# Side-chain changes in a minibinder for a Mor domain protein

The target was a Mor transcription activator domain-containing protein from Bacillota.

Target sequence: MNYKNAASILPASLLEQLQDYVQGGYLYIPKKEDQHKKWGDKTGSRTRTSQRNQRIRKDYHSGMSIEKLSDTYFLSVHTIRKIVYGR

Starting binder sequence: SVERQIELLRALGRARGDKPETRRLIIELAKATNDYIIEQGLPASLGERVNQAAREALAAVDNQ

Predicted structure:
């Protein structure tokens, strides 16, 4: 039940962005999920991840920039580079 | 939980504020949530739900 001051835990630039839209109040930030994924979901997740990565690679080779892929698929630029330049 | 982040994305879609800044916040929050999903090894179906909420939020901002 302890409230935490957002200024003490968030980067200043993110806090400033949130303050433009959430004025003077309290905001619930959900806890992170468990550190390890549940057993039994890996097969389905691997298939979905593989299909997503194939689409990303296809779009890259069709001419989409890394930056546009990042915004389109909601993945960091780092993750996009790993997909298109890695395996 | 990721479900709370999905609710936050939806709330941002309903926010009445500066559209370019709201769009940027939706996109960056969705990326951060997906990074969390990847780091924790959570199911890809959660990522799909995040992305759908982000797309709906962006569409709502564009229709204001």
């Amino acid at each position: 039940m302890n409230y935490k001051n957002a200024a003490s835990i968030l980067p200043a630039s993110l806090l400033e962005q949130l303050q433009d839209y959430v004025q003077g109040g309290y905001l619930y930030i959900p806890k992170k999920e468990d550190q390890h994924k549940k057993w039994g979901d890996k097969t389905g997740s691997r298939t979905r991840t593989s299909q997503r990565n194939q689409r990303i690679r296809k779009d890259y080779h069709s001419g989409m920039s890394i930056e546009k892929l990042s915004d389109t698929y909601f993945l960091s630029v780092h993750t996009i580079r790993k997909i298109v330049y890695g395996r | 939980s990721v479900e709370r982040q999905i609710e936050l994305l939806r709330a941002l879609g309903r926010a009445r504020g500066d559209k370019p800044e709201t769009r940027r916040l939706i996109i960056e929050l969705a990326k951060a949530t997906n990074d969390y999903i990847i780091e924790q090894g959570l199911p890809a179906s959660l990522g799909e739900r995040v992305n759908q909420a982000a797309r709906e939020a962006l569409a709502a901002v564009d229709n204001q």

All structures and binding effects described here were computed, and would need confirmation by experiment.

## Design 1: E21→R

E21, in the binder's second helix, had no steady contact with the target. In the prediction, changing it to arginine seemed to help binding, and this design became the incumbent, the best so far and the basis for further changes.

R21 formed a salt bridge with target D20 and lay against target Y21. The binder shifted, bringing its Q5, L8 and L12 against target I9, I29 and L18, respectively. A positive charge near the aspartate probably favored this arrangement.

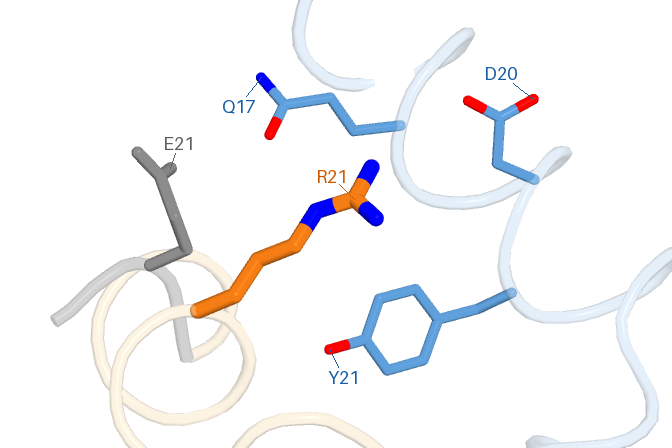
E21→R near target Q17, D20 and Y21, with the old side chain gray, the new one orange and target residues blue. Dashes in these pictures mark polar contacts in a single prediction; only those that persist from model to model count as bonds in the text.

## Design 2: Q5→P

Binder Q5, in the first helix, rested against target I9. After the change to proline, predicted binding remained comparable, and the incumbent stayed.

P5 still met target I9. Among other adjustments, binder R16 gained a backbone hydrogen bond with target Y26, while binder E28 left target L14. Proline often disrupts helices, but may have been tolerated so near the start of one.

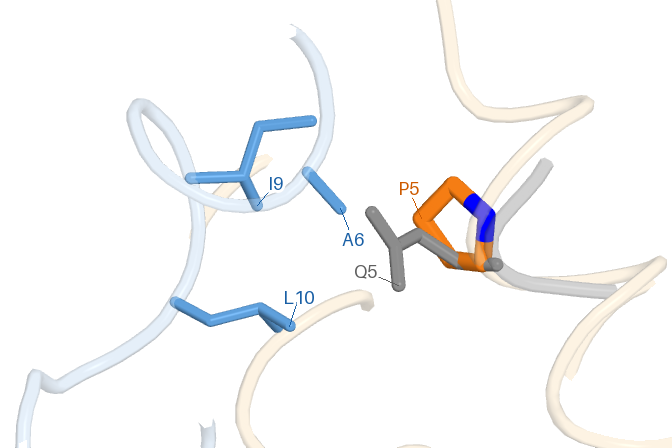
Q5→P beside target A6, I9 and L10.

## Design 3: Q5→P + D35→E + R55→E

Each binder helix received a change. Q5 had touched target I9, D35 had hydrogen-bonded to target S76, and R55 had lain against target F74. Following these changes, the modelled complex was more stable, and all three were carried forward.

P5 and E55 kept the same partners, and binder R16 gained a backbone bond with target Y26. E35 hydrogen-bonded to target T79 and to both the side chain and backbone of S76. Glutamate's longer reach offered a plausible explanation, although this design could not separate the three contributions.

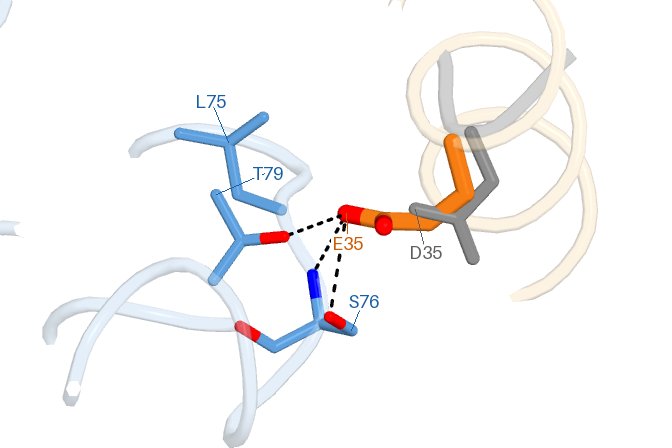
D35→E with target L75, S76 and T79.

## Design 4: N34→V

N34, in the binder's second helix, hydrogen-bonded to the backbone of target F74. In the valine variant, the predicted interaction was greatly weakened, so N34 was retained.

No reliable bound arrangement emerged. Valine's side chain cannot form hydrogen bonds, so the change probably removed an anchor to the target loop.

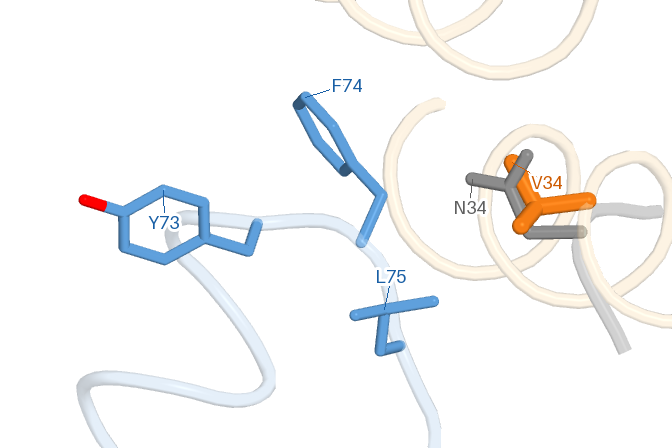
N34→V laid onto the earlier pose, with target Y73, F74 and L75.

## Design 5: R16→L + K31→L + A44→Q

The backbones of binder R16, in a loop, and A44, in the third helix, hydrogen-bonded to target Y26 and S45, respectively. K31, in the second helix, nestled among target S70, D71, F74 and L75, with a hydrogen bond to S70 and a salt bridge to D71. With all three replaced, computed binding came out far weaker than for the incumbent, which stood.

The binder could not be placed with confidence. Loss of the lysine's polar bonds was a likely cause, though the other changes may have contributed.

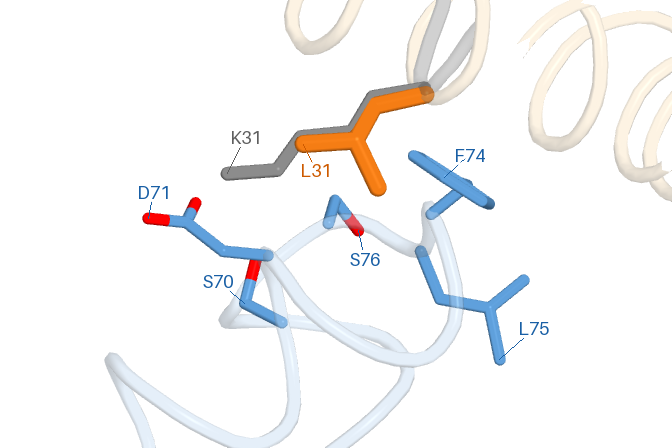
K31→L laid onto the earlier pose, among target S70, D71, F74 and L75.

## Design 6: L25→T + N34→V + E35→D

Along the binder's second helix, L25 touched target Q17 and Y21, N34 bonded to the backbone of target F74, and E35 bonded to target S76 and T79. Together, the changes seemed to hurt predicted binding severely, and none was kept.

The binding geometry was uncertain. N34→V had been very damaging alone and could have accounted for the result, so little could be inferred about its companions.

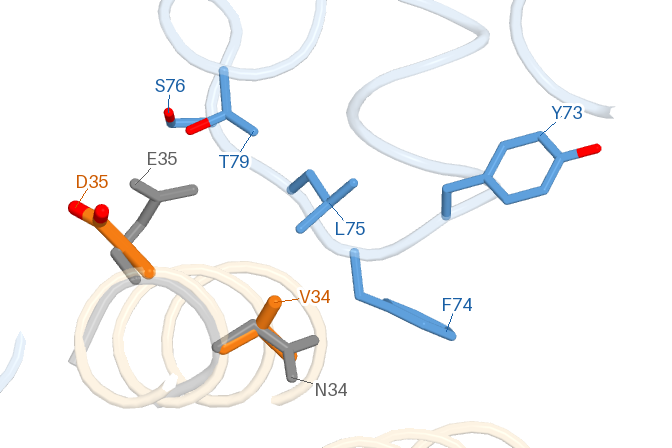
E35→D and N34→V laid onto the earlier pose, near target F74, L75, S76 and T79.

## Design 7: T33→F

Binder T33, in the second helix, only grazed target I9 and L10. Modelled binding after the change to phenylalanine remained comparable, leaving the incumbent in place.

F33 settled against target L10, but binder P5 left target I9, and binder D18 and T22 lost backbone hydrogen bonds to target Y21. These losses may have offset the new hydrophobic contact.

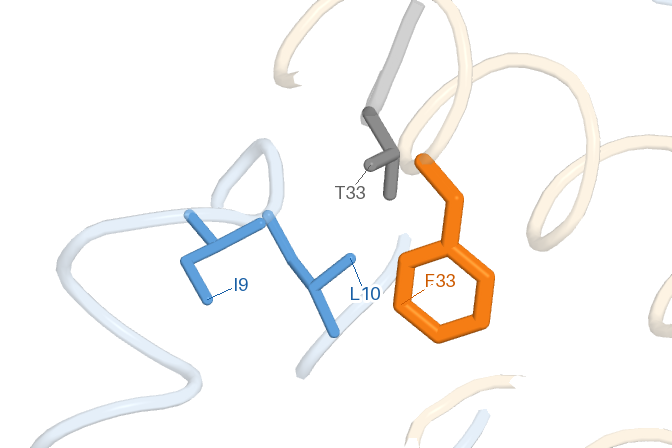
T33→F beside target I9 and L10.

## Design 8: A11→L

A11, in the binder's first helix, made marginal contact with target L27 and Y28. Following its replacement by leucine, the complex was predicted to be about equally stable, and the change was not adopted.

L11 merely brushed target L27, and binder L12 lost its contact with that residue. The added bulk apparently found no pocket to fill.

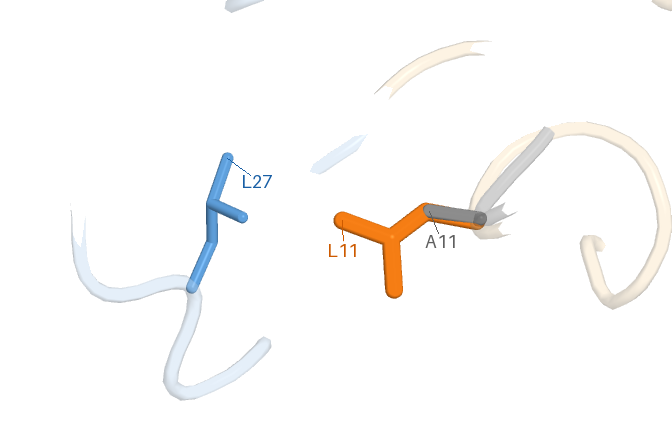
A11→L near target L27, with the old binder laid onto the new pose.

## Design 9: K31→I

Binder K31 bonded to target S70 and D71 while lying against F74 and L75. In the isoleucine variant, the computed interaction was sharply weakened, and lysine stayed.

The prediction gave no dependable placement. This single change suggested that hydrophobic character was insufficient here: lysine offers both a flexible hydrocarbon stem for packing and a charged tip, which the shorter, branched isoleucine lacks.

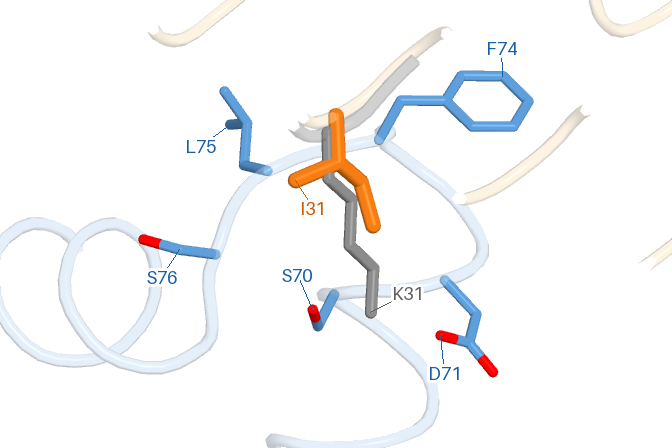
K31→I laid onto the earlier pose, among target S70, D71, F74 and L75.

## Design 10: S1→F

S1, at the binder's amino terminus, lightly touched target I9. With phenylalanine there, predicted binding came out much weaker than for the incumbent, and the change was dropped.

F1 lay against target N5 and I9, and binder E28 met target L14. However, binder D18 and T22 lost their backbone bonds to target Y21, and binder R24 lost its salt bridge to target D71. Accommodating the ring may have cost more in distant polar contacts than it gained locally.

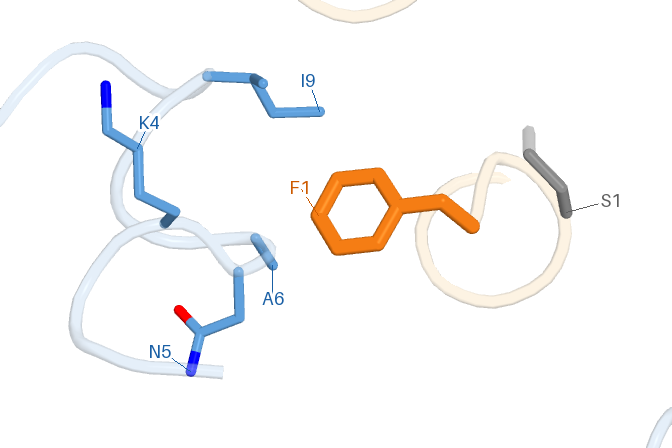
S1→F with target K4, N5, A6 and I9.

## Design 11: R4→Y

Binder R4, in the first helix, hydrogen-bonded to the backbone of target N2. Changing it to tyrosine seemed not to matter for modelled binding, and the incumbent was retained.

Y4 rested against target N2 and N5 and hydrogen-bonded to N5. One set of contacts had apparently been exchanged for another of similar value.

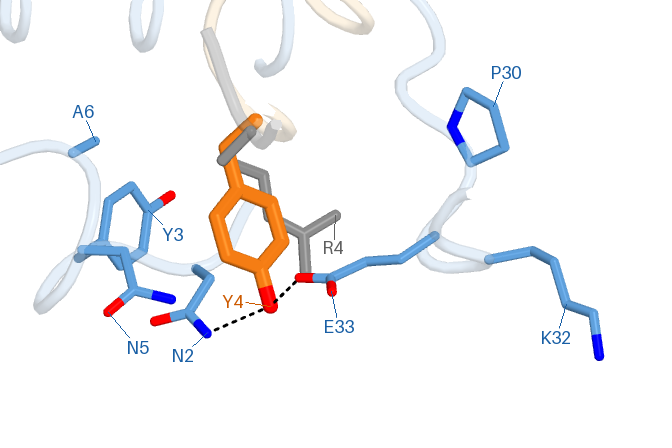
R4→Y near target N2, Y3, N5 and A6.

## Design 12: E3→L

E3, early in the binder's first helix, scarcely reached target Q35 and W39. After the change to leucine, computed binding remained comparable, so E3 stayed.

L3 skimmed target Q35 and H36. Elsewhere, binder E28 gained contact with target L14 as binder P5 lost target I9. The position was probably too peripheral for its charge to matter much.

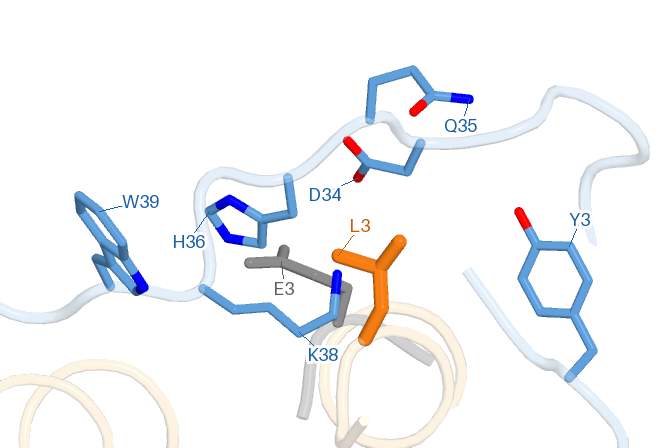
E3→L near target Q35, H36 and W39.

## Design 13: A30→V + E35→F + E48→Q

Binder A30 sat against target F74, E35 hydrogen-bonded to target S76 and T79, and E48, in the third helix, formed a salt bridge with target R48. Following the three changes, the predicted complex was far less stable, and the incumbent stood.

V30 still touched target F74, F35 lay against target H78 without the former hydrogen bonds, and Q48 had no steady partner. The binder shifted, losing first-helix contacts while gaining some along the second helix. The new packing probably could not replace the polar bonds, but no single change could be blamed.

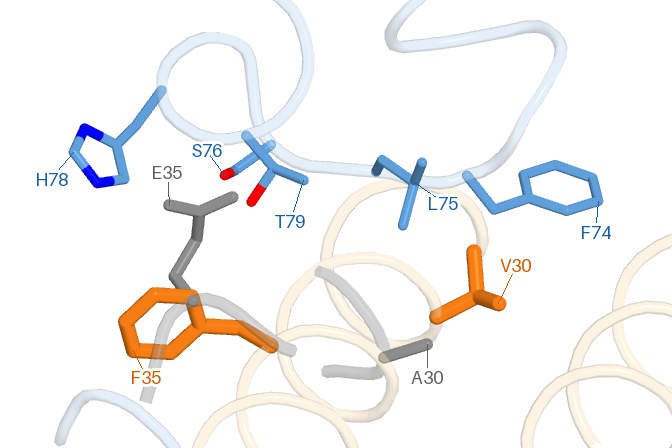
E35→F and A30→V with target F74, S76, H78 and T79.

## Design 14: Y36→N

Y36, in the binder's second helix, leaned on target I9. In the asparagine variant, the predicted interaction was strengthened, and this design became the incumbent.

N36 made no steady target contact. The pose shifted, and binder P5, L8 and L12 left target I9, I29 and L18. These losses did not explain the improvement; one possibility was that removing the ring let the remaining interface seat better.

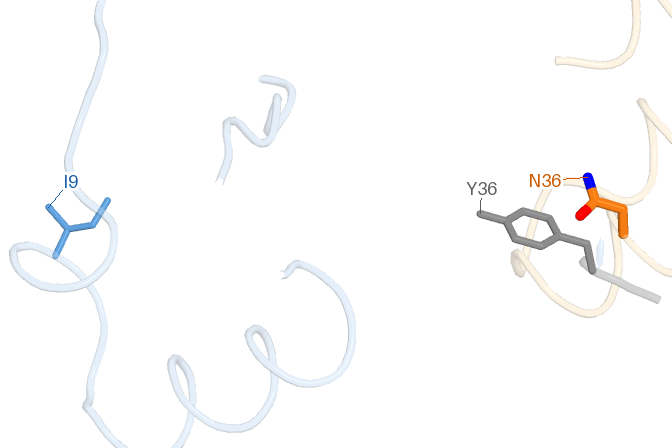
Y36→N beside target I9.

## Design 15: I38→N

Binder I38, in the second helix, lay at the fringe of target L75 and T79. With asparagine there, modelled binding came out weaker than for the new incumbent, and isoleucine was kept.

N38 still grazed target L75, so the contacts offered little explanation. Asparagine's greater polarity or lower helix propensity may have unsettled this part of the binder.

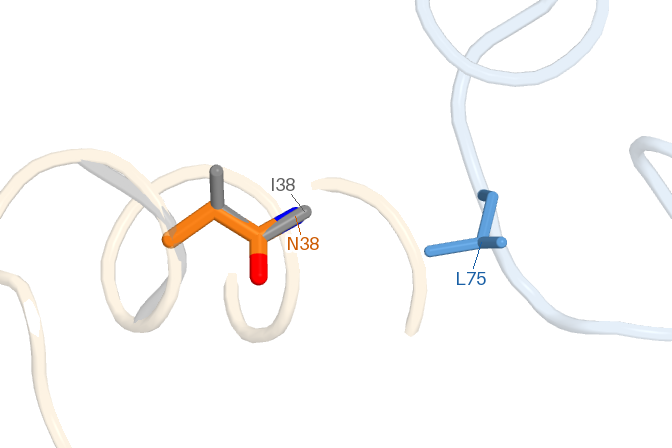
I38→N near target L75, with the old binder laid onto the new pose.

## Design 16: K31→G

Glycine removed the binder side chain that engaged target S70, D71, F74 and L75. The change seemed to hurt computed binding greatly and was discarded.

No trustworthy pose was found. Glycine can loosen a helix, but isoleucine, and leucine in a combined design, had fared similarly. Loss of lysine's reach and charged tip was the simplest inference common to all three.

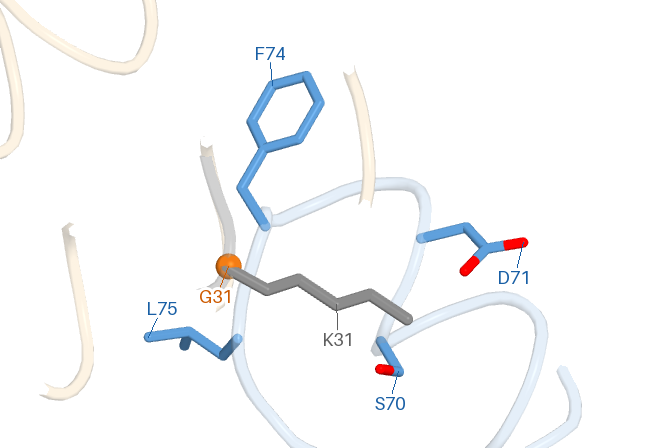
K31→G laid onto the earlier pose, among target S70, D71, F74 and L75.

## Design 17: N34→M

Binder N34 still hydrogen-bonded to the backbone of target F74. After its replacement by methionine, predicted binding deteriorated steeply, and the incumbent remained.

The binder's position was unresolved. Methionine is flexible and suits helices better than valine, yet neither was tolerated. Their shared inability to donate a side-chain hydrogen bond pointed to the asparagine amide as the important feature.

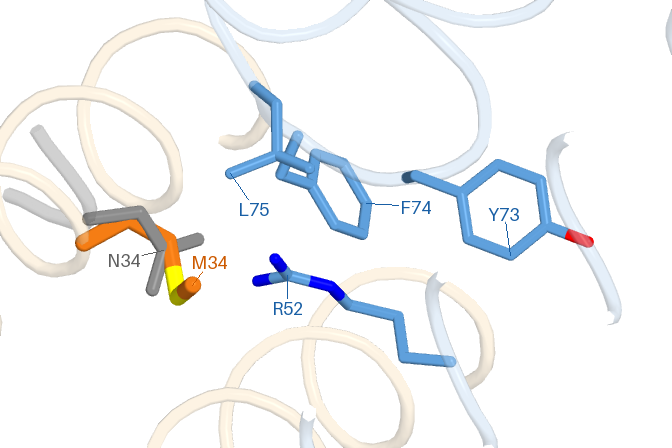
N34→M laid onto the earlier pose, with target R52, Y73, F74 and L75.

## Design 18: E35→D

This change restored the starting residue at binder position 35, where glutamate bonded to target T79 and to the side chain and backbone of S76. Following the reversal, the modelled complex was less stable, so E35 was retained.

D35 kept only a hydrogen bond to target S76. Because the charge was unchanged, the result suggested that glutamate's extra methylene mattered, letting the carboxylate reach its other partners.

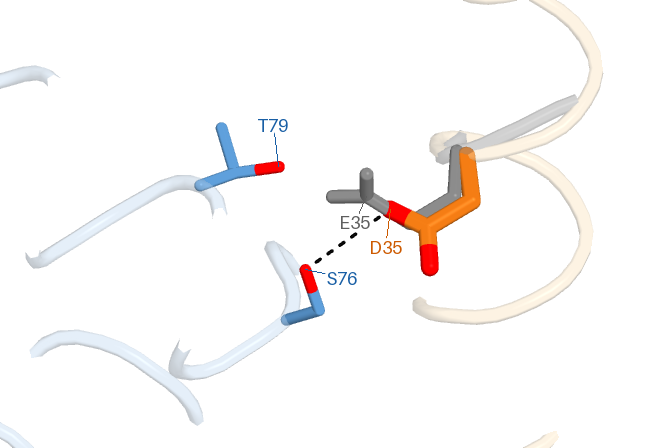
E35→D near target S76 and T79, with the old binder laid onto the new pose.

## Design 19: I27→E + I38→L + E48→V

Binder I27, in the second helix, rested on target D71 and F74, I38 brushed target L75 and T79, and E48 paired with target R48. In the combined variant, the predicted interaction was greatly weakened, and none of the changes was kept.

No convincing bound pose emerged. Repulsion between binder E27 and target D71 was plausible, as was loss of the salt bridge to target R48, but neither effect was isolated.

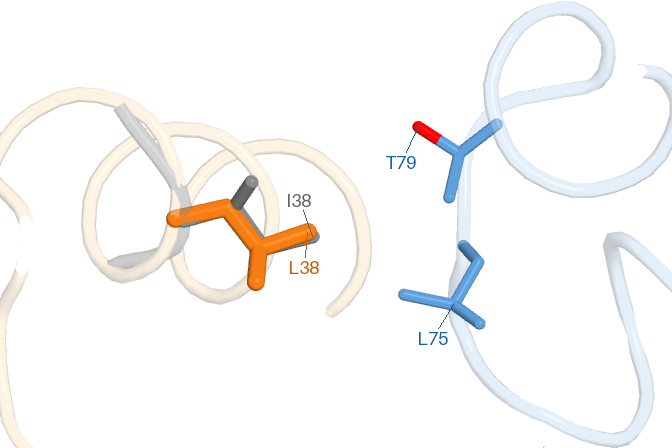
I38→L laid onto the earlier pose, beside target L75 and T79.

## The resulting binder

The best design overall was design 14, which carried Q5→P + E21→R + D35→E + Y36→N + R55→E. It was predicted to bind far better than the starting binder, with a confidently modelled interface.

Final binder sequence: SVERPIELLRALGRARGDKPRTRRLIIELAKATNENIIEQGLPASLGERVNQAAEEALAAVDNQ

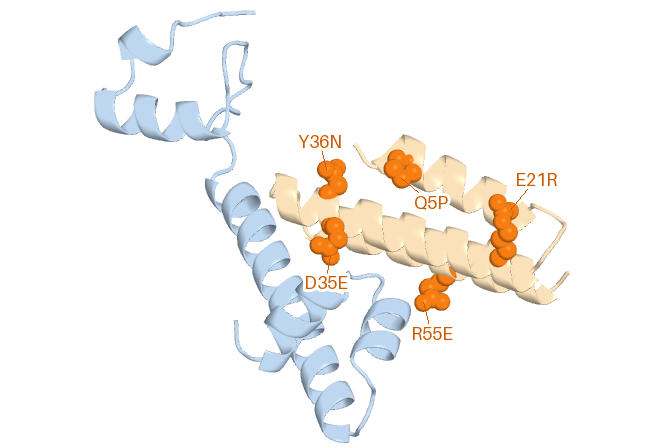
The whole final complex, with the target pale blue, the binder pale orange and side chains that differ from the start as orange spheres.

## What the target wanted from a binder

The predictions favored an interface built from the binder's second and third helices around target F74, which was surrounded by binder I27, A30, K31, N51, A54, E55 and L58. Three binder positions had the clearest preferences. Position 31 favored lysine, combining packing with bonds to target S70 and D71. Position 34 favored asparagine, with an amide for the backbone of target F74. Position 35 favored glutamate, long enough to engage target S76 and T79.

Around this center, binder R24 and E48 formed salt bridges with target D71 and R48, and the backbone of binder A44 bonded to target S45, although none of these positions was changed alone. The predictions also preferred isoleucine to asparagine at binder position 38, and asparagine to tyrosine at 36. Binder R21 helped when introduced, but neither it nor the first helix belonged to the final interface.

The predictions argued against nonpolar replacements at binder positions 31 and 34, a shorter acid at 35 and phenylalanine at the amino terminus. Added hydrophobic side chains at positions 3, 11 and 33 brought no gain. What they favored was packing around target F74, held in register by polar side chains of suitable length and charge.